Interviewer: The target is the protease synthase and sporulation negative regulatory protein PAI 1, from bacteria. The binder is a nanobody, and both chains are numbered sequentially from their first residue.
Target sequence: MSVSLRELTVADAAVLRNISIATFTETFADSNSTADMALYIAQRFSEDQLAQELANPESFFYTAEVQGQTVGYLKLNTGGAQTEPQQENALEIERIYVLGTHYGHGVGQALYQHALTIANQRAASYIWLGVWEHNHRALRFYQKNGFTAFGQHIFRLGDDEQTDILMKHDLNH
Starting binder sequence: EVQLVESGGGLVQAGGSLRLSCVASGIILEYSFIAWYRQPPGNERDWVATIVLNVLAYADSVKGRFTVSRDNAKNTLYLQMNSLEPEDTATYYCWDKENDIWGQGTLVTVSS

Modelled complex:
């Protein structure tokens, strides 16, 4: 199975919208009403909103394609686009998603390797991300790939506290 | 050869307005990814605004105060800056993403 990666431009807002909705729906449709899902999608994943995100030169978007089908995507941030205060030249993996139909076929690894390639090309001092504290599979994956915990972010979602573990992989040398 | 030349900088009092220009040669701005950046004294360059095709995007710090526009006939990019504050003091640059070309910059000083 051959995985092809492509960088998106503002002209790709519809492609980005489609894969964002598909991955979001897989995650949340079973626990939310049809009306709530439709409202969230209209507000968060409009083509205009995504085109504006694509126009930020400090954010980079890629799709993963298998046999002409978009099956995953990647969002990277540097500089002021990073979602937490970090060094200007650090690189954040903000979004890395693969459709469930393509789990275990090397798509996630291809997206992650591309993120590393971009980080090295940009001479980033480190690559970093947040992982939900109970996502033990992701935590183990990143630990095996040289990431170490360096902080956490605690925020409330309604009445619940959520904790993301901040992890980084130093790229000096 | 691609060249970008910024102009329109100067000294202005807080609350004032300026319009910056970026004249391009060697590329067609209508089809380019062009951004405004600024470098405050002693600091790194910060993204300000982008125009690409008909998509406009702004950094949060300038949203609602700054407007980017393009005159295709003159191959010129504009940054209209209103409600200027002392923290807007910086050298302003335009940048062509595809060629990684910067202009020489134009200094904006906002006095209190």
Every gain or loss in binding discussed here is a computed prediction, as are the structures; none of it is a measurement.

Interviewer: The starting design is the first parent. Is W95Q, in the binder's third binding loop (CDR3), a favourable change for binding the target?

Designer: No, it is predicted to be strongly unfavourable. In the parent, the binder's Trp95 rests against the target's Pro57, a nonpolar loop residue. With Gln95 the model no longer settles on a reliable placement for the binder, so there are no new contacts to read. A likely reason is that glutamine swaps a broad aromatic surface for a smaller, polar one, which suits a proline poorly. The parent stays as it is, with Trp95.

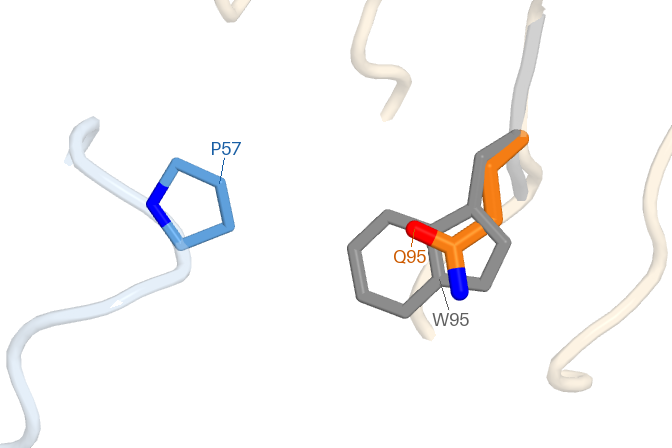
Close-up of W95Q modelled on the parent's pose, with the old side chain in gray, the new one in orange and the target's Pro57 in blue. Throughout, dashed lines are the polar contacts of just the one model drawn; the text follows the consensus of the predictions, so the two can differ.

Interviewer: Would swapping the parent for the V55D variant, changed in the second binding loop (CDR2), improve the hit against the target?

Designer: No, the prediction is a large setback. The binder's Val55 sits against Ala51, on a helix of the target. Both side chains are small and nonpolar, so they can meet without leaving a polar group stranded. Asp55 brings a negative charge to that spot, and the model loses any dependable view of how the binder docks. The probable cause is the charge, which gains nothing from an alanine. Val55 is kept.

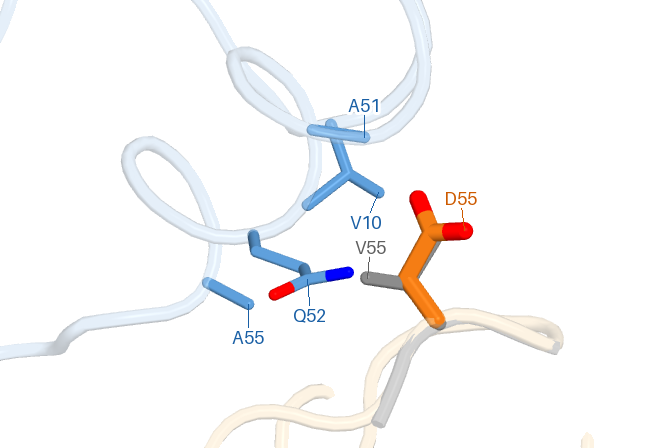
Close-up of V55D modelled on the parent's pose, near the target's Val10, Ala51, Gln52 and Ala55.

Interviewer: Is the I34M variant, changed in the first binding loop (CDR1), a poorer binder of the target than the parent?

Designer: No, it is predicted to be a better binder. The contacts don't say why: neither Ile34 nor Met34 holds a steady contact with the target. Both side chains are nonpolar, so the replacement keeps the character of the position while changing its shape. Any benefit is presumably indirect, perhaps through the way the binder supports its own loops, but that is a guess. I34M is carried forward, so the parent now has Met34.

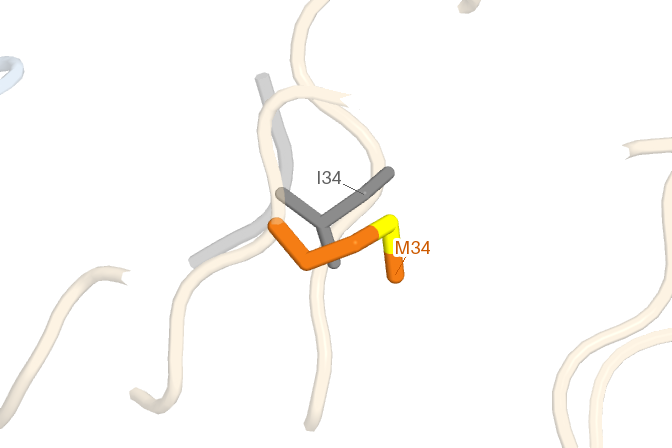
Close-up of I34M, where no target residue lies close enough to be drawn.

Interviewer: Summarise the binding consequence of the F33L variant, one position earlier in CDR1.

Designer: Much reduced binding, according to the prediction. The parent's Phe33 lies against two target residues, Ala55 at the helix and Pro57 in the loop that follows. Leu33 is also nonpolar, yet the model can't place this variant with any assurance. So being nonpolar isn't enough here. The inference is that leucine, smaller and without an aromatic ring, covers the alanine and proline less well. Phe33 stays in the parent.

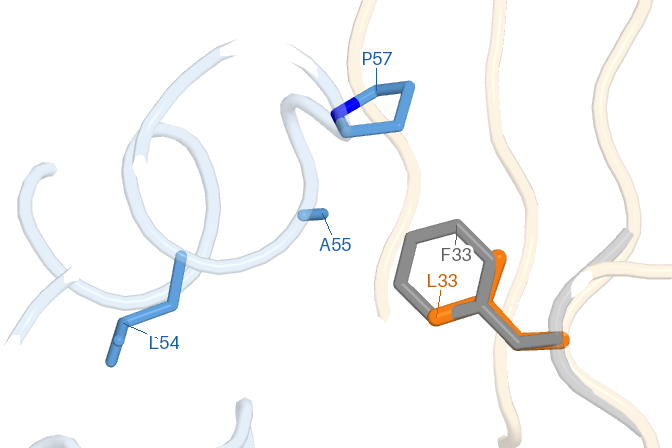
Close-up of F33L modelled on the parent's pose, near the target's Leu54, Ala55 and Pro57.

Interviewer: Then take a replacement that keeps the ring. Is F33Y a favourable change for binding the target?

Designer: No, it is predicted to be highly unfavourable. Tyrosine is phenylalanine with an added hydroxyl group, so the aromatic ring is still there. Even so, the contacts that Phe33 makes with the target's Ala55 and Pro57 can't be reliably recovered in the model. The extra polar group is the plausible culprit, since it has to be accommodated at a nonpolar contact. Read beside F33L, this suggests that position 33 needs a side chain both aromatic and wholly nonpolar. The parent is unchanged.

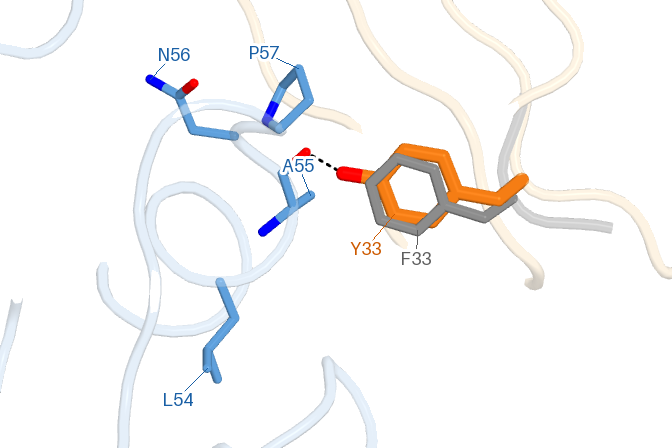
Close-up of F33Y, near the target's Leu54, Ala55, Asn56 and Pro57.

Interviewer: Would swapping the parent for the variant that combines F33L with L56M, the second change being in CDR2, improve the hit?

Designer: No, it is a large predicted setback. Phe33 again gives up its place against the target's Ala55 and Pro57, and the model finds no trustworthy arrangement for the pair. Leu56 matters less to the contact map, as it only grazes the target's Gln52 in the parent. F33L alone is already predicted to be very damaging in this same parent, so Met56 evidently doesn't rescue it. What Met56 does by itself can't be read from the pair. Neither replacement is kept.

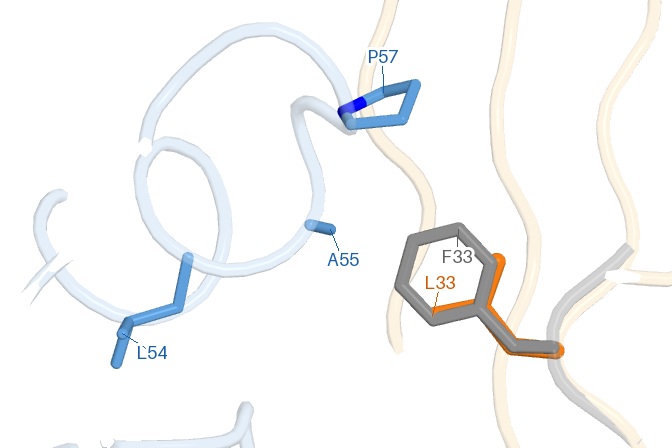
Close-up of F33L from the F33L, L56M variant, modelled on the parent's pose near the target's Leu54, Ala55 and Pro57.

Interviewer: Is the variant with I28D in CDR1 and E98Y in CDR3 a poorer binder of the target than the parent?

Designer: No, the prediction makes it a better binder. Neither position has a steady contact with the target, before or after. One replacement turns a nonpolar side chain into an acid, while the other turns an acid into an aromatic, so the chemistry moves in opposite directions at the two sites. The contacts leave the gain unexplained, and because the two arrive together, neither can be given the credit. Both are carried forward: the parent now has Asp28, Met34 and Tyr98.

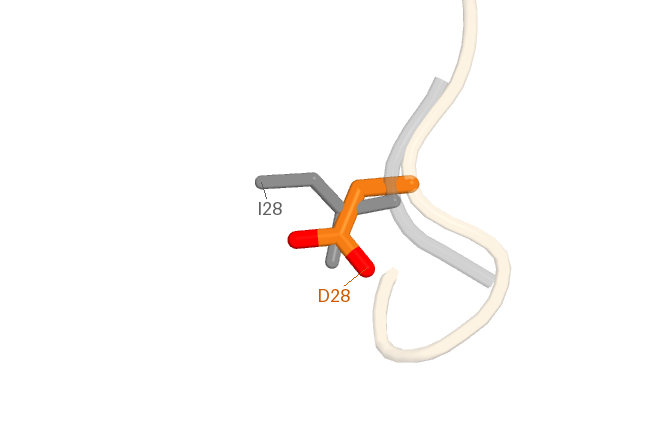
Close-up of I28D from the I28D, E98Y variant, where no target residue lies close enough to be drawn.

Interviewer: Summarise the binding consequence of the T50W variant, at the start of CDR2.

Designer: Strongly reduced binding, by prediction. Thr50 does two jobs in the parent: its side chain hydrogen-bonds to the backbone of the target's Ala55, and it also rests against that same residue. Tryptophan is far larger, and the model offers no reliable pose with it in place. The simplest inference is one of size, with too much bulk for a spot that a small side chain fills. Thr50 remains.

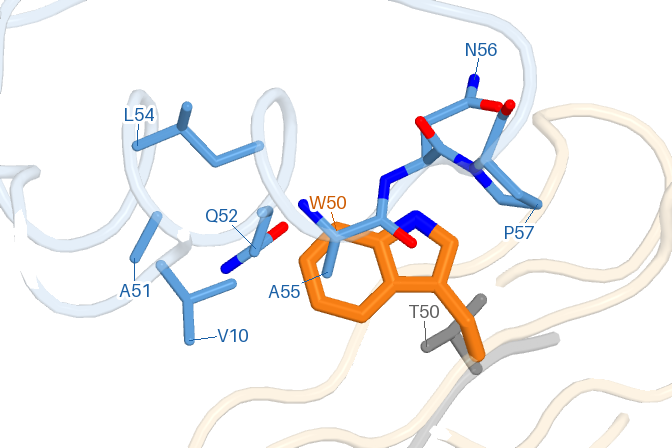
Close-up of T50W modelled on the parent's pose, near the target's Ala51, Leu54, Ala55 and Pro57.

Interviewer: Is the double replacement F33N with T50V a favourable change for binding the target?

Designer: No, it is predicted to be very unfavourable. Both positions touch the target's Ala55, and Phe33 reaches Pro57 as well. Asn33 is small and polar where the parent has a nonpolar ring. Val50 is close to threonine in size but lacks the hydroxyl, so its side chain can't make the hydrogen bond to Ala55's backbone. Either loss could plausibly hurt, but the two are made together and the model gives no dependable pose, so the damage can't be divided between them. The parent keeps Phe33 and Thr50.

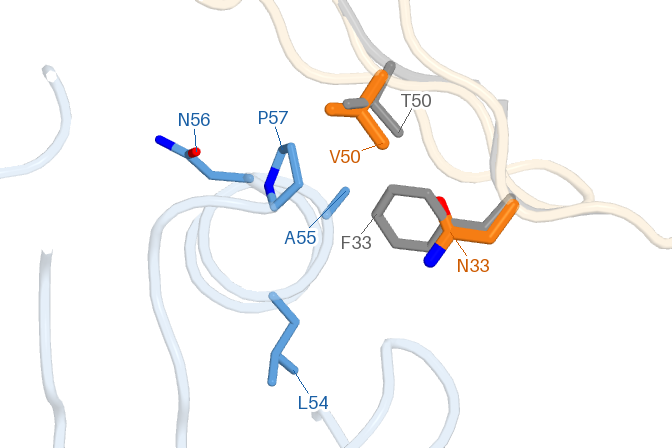
Close-up of F33N and T50V modelled on the parent's pose, near the target's Leu54, Ala55, Asn56 and Pro57.

Interviewer: Would swapping the parent for the L53D variant, in the middle of CDR2, improve the hit against the target?

Designer: Yes, an improvement is predicted. Leu53 has only a marginal contact with the target's Val10, and Asp53 has much the same. The contacts therefore don't account for the gain. They do suggest why a charge might be tolerated here, when it is predicted to be so costly at position 55: this side chain is hardly engaged with the target, so little contact is at stake. L53D is carried forward, and the parent now has Asp28, Met34, Asp53 and Tyr98.

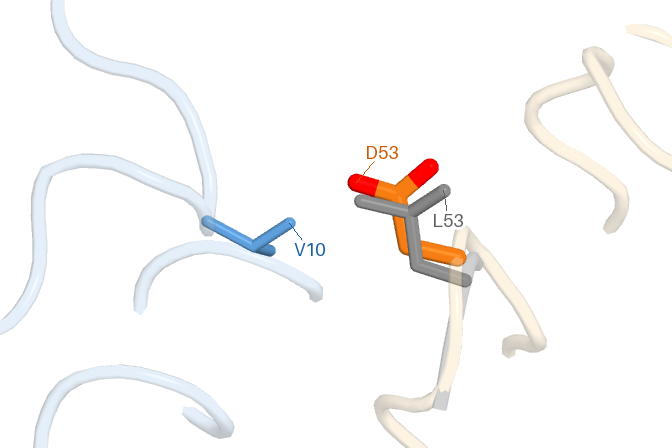
Close-up of L53D, near the target's Val10.

Interviewer: Back to CDR3. Is the W95F variant a poorer binder of the target than the parent?

Designer: No, it is predicted to be an equivalent binder. That comes with a rearrangement: Phe95 loses the steady contact that Trp95 has with the target's Pro57. Elsewhere, the binder's Lys97 comes to rest against Pro57, and its Val52 gains contact with Ala55. Those new contacts may offset the loss. Phenylalanine is smaller than tryptophan but still aromatic and nonpolar, unlike the glutamine tried in the starting design. With no predicted advantage, the replacement isn't adopted, and Trp95 stays.

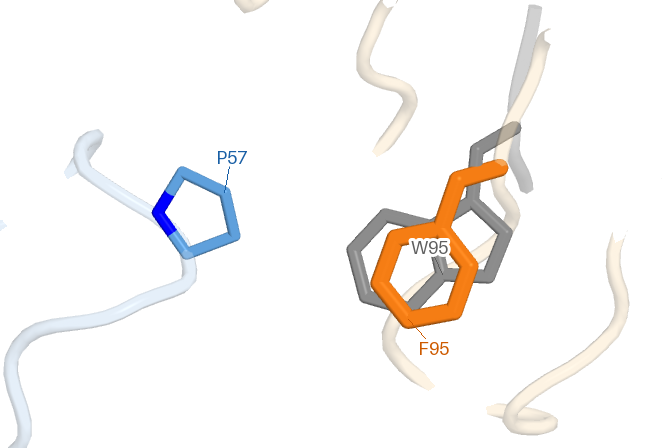
Close-up of W95F, near the target's Pro57.

Interviewer: Summarise the binding consequence of the variant pairing T50M with L56T, both in CDR2.

Designer: Much reduced binding is predicted. Met50 has no hydroxyl, so the side-chain hydrogen bond to the backbone of the target's Ala55 can't form, and methionine is also longer than threonine. At position 56, a nonpolar side chain that only skims the target's Gln52 becomes a smaller, polar one. The model reaches no reliable pose. Losing Thr50 is the likelier problem, given how little Leu56 touches, but this pair doesn't isolate it. The parent is unchanged.

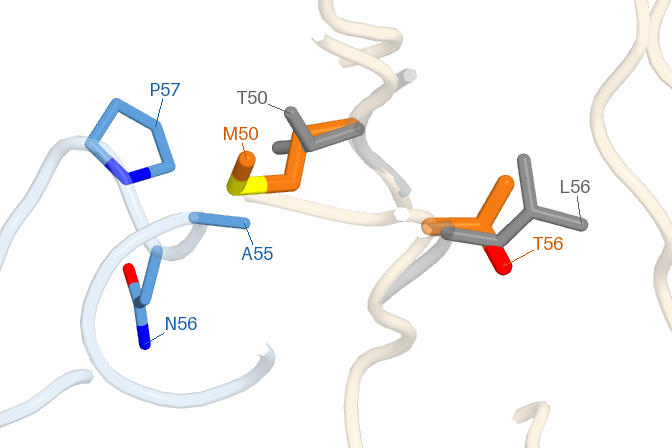
Close-up of T50M and L56T modelled on the parent's pose, near the target's Ala55, Asn56 and Pro57.

Interviewer: Is L56I, taken alone, a favourable change for binding the target?

Designer: It is predicted to be neutral, neither favourable nor harmful. Leu56 has a slight contact with the target's Gln52, and Ile56 has the same. The two side chains are equally nonpolar and nearly the same size, so a flat result is unsurprising at a position with so little contact. The parent keeps Leu56.

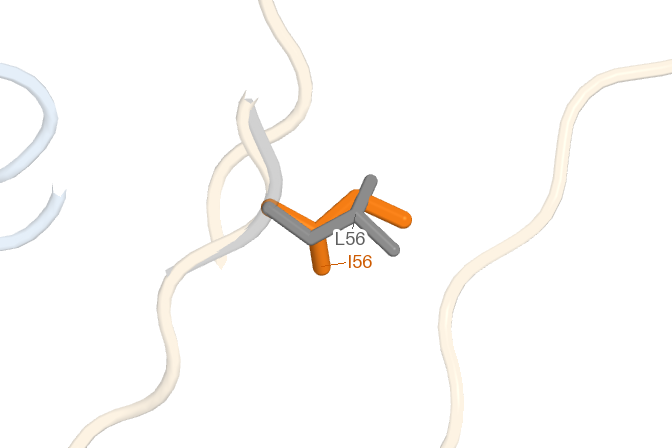
Close-up of L56I, where no target residue lies close enough to be drawn.

Interviewer: Would swapping the parent for the variant with F33Q and L56V improve the hit?

Designer: No, the predicted setback is large. Gln33 puts a polar, non-aromatic side chain where Phe33 meets the target's Ala55 and Pro57, and the model again can't settle the binder's position. Val56 is a modest trim of a side chain that hardly meets the target. The mismatch at position 33 is the more probable cause, though the pair can't prove it. Neither replacement is kept.

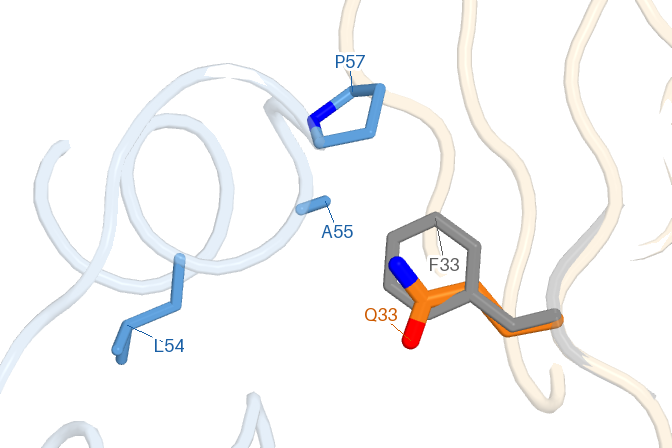
Close-up of F33Q from the F33Q, L56V variant, modelled on the parent's pose near the target's Leu54, Ala55 and Pro57.

Interviewer: Is the variant with F33L and L56F, which moves the aromatic ring from position 33 to position 56, a poorer binder than the parent?

Designer: Yes, a poorer binder is predicted, though the drop is less severe than for the other variants at position 33. Here the contacts can be read. Leu33 keeps only a faint touch on the target's Ala55 and loses Pro57, while Phe56 gains nothing beyond the slight contact with Gln52 that Leu56 already has. So a ring at 56 doesn't appear to stand in for one at 33. Whether Phe56 softens the loss is unclear, because the earlier F33L variants are built on a different parent. The parent stands.

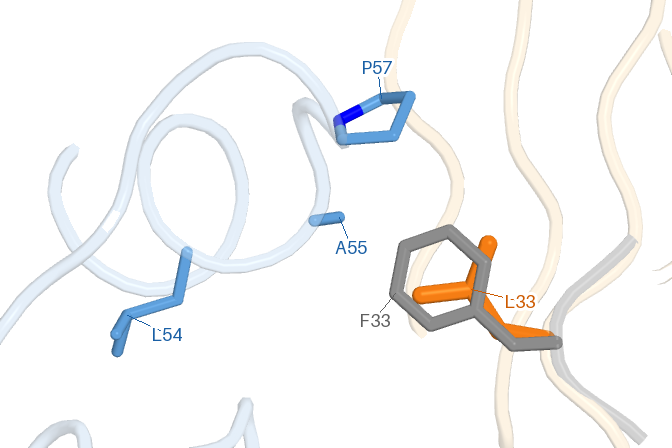
Close-up of F33L from the F33L, L56F variant, near the target's Leu54, Ala55 and Pro57.

Interviewer: Which design is the overall best, then?

Designer: The parent that carries I28D, I34M, L53D and E98Y. It is predicted to bind far better than the starting design.
Final binder sequence: EVQLVESGGGLVQAGGSLRLSCVASGIDLEYSFMAWYRQPPGNERDWVATIVDNVLAYADSVKGRFTVSRDNAKNTLYLQMNSLEPEDTATYYCWDKYNDIWGQGTLVTVSS

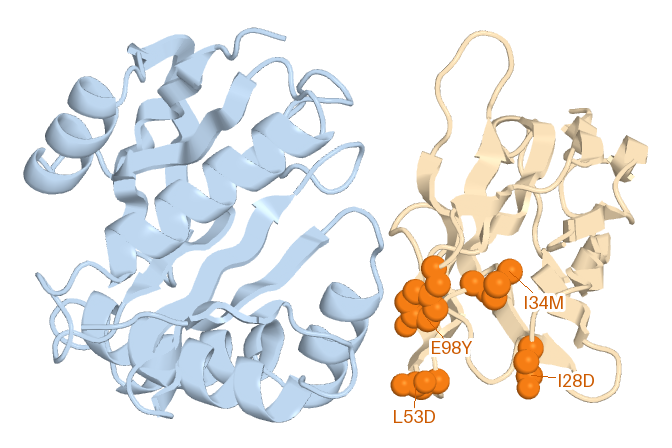
The whole final complex, with the target in pale blue, the binder in pale orange and the side chains that differ from the start as orange spheres.

Interviewer: What does this target want from a binder?

Designer: The predictions favor a nonpolar contact surface with one well-placed hydrogen bond. The target offers Val10, Ala51, Ala55 and Pro57, with Gln52 and Asn56 among them.

Position 33 is the most demanding. It wants phenylalanine: leucine and tyrosine are each predicted to be very damaging alone, and asparagine and glutamine fare just as badly in pairs. Position 50 favors threonine, small and able to hydrogen-bond to Ala55's backbone. Tryptophan fails there alone; valine and methionine fail only alongside other changes, so the case against them is less certain. Position 55 favors a small nonpolar side chain such as valine, and an acid should be avoided. Position 95 favors an aromatic: tryptophan and phenylalanine are predicted to be equivalent, while glutamine is not tolerated.

Position 56 is more forgiving, at least between leucine and isoleucine. The predicted gains all come from places with little or no direct contact, 28, 34, 53 and 98, where the contacts don't explain the benefit and 28 and 98 can't be separated.

Some contacts are never tested. The binder's Tyr37 and Trp47 both rest against Pro57, and Tyr37 also hydrogen-bonds to Glu58 in the final model, so they look worth keeping. The binder's Glu44 and Asp46 sit near the target's Glu88, with like charges facing each other. Adding more negative charge there looks unwise, and easing that repulsion is a reasonable idea to test.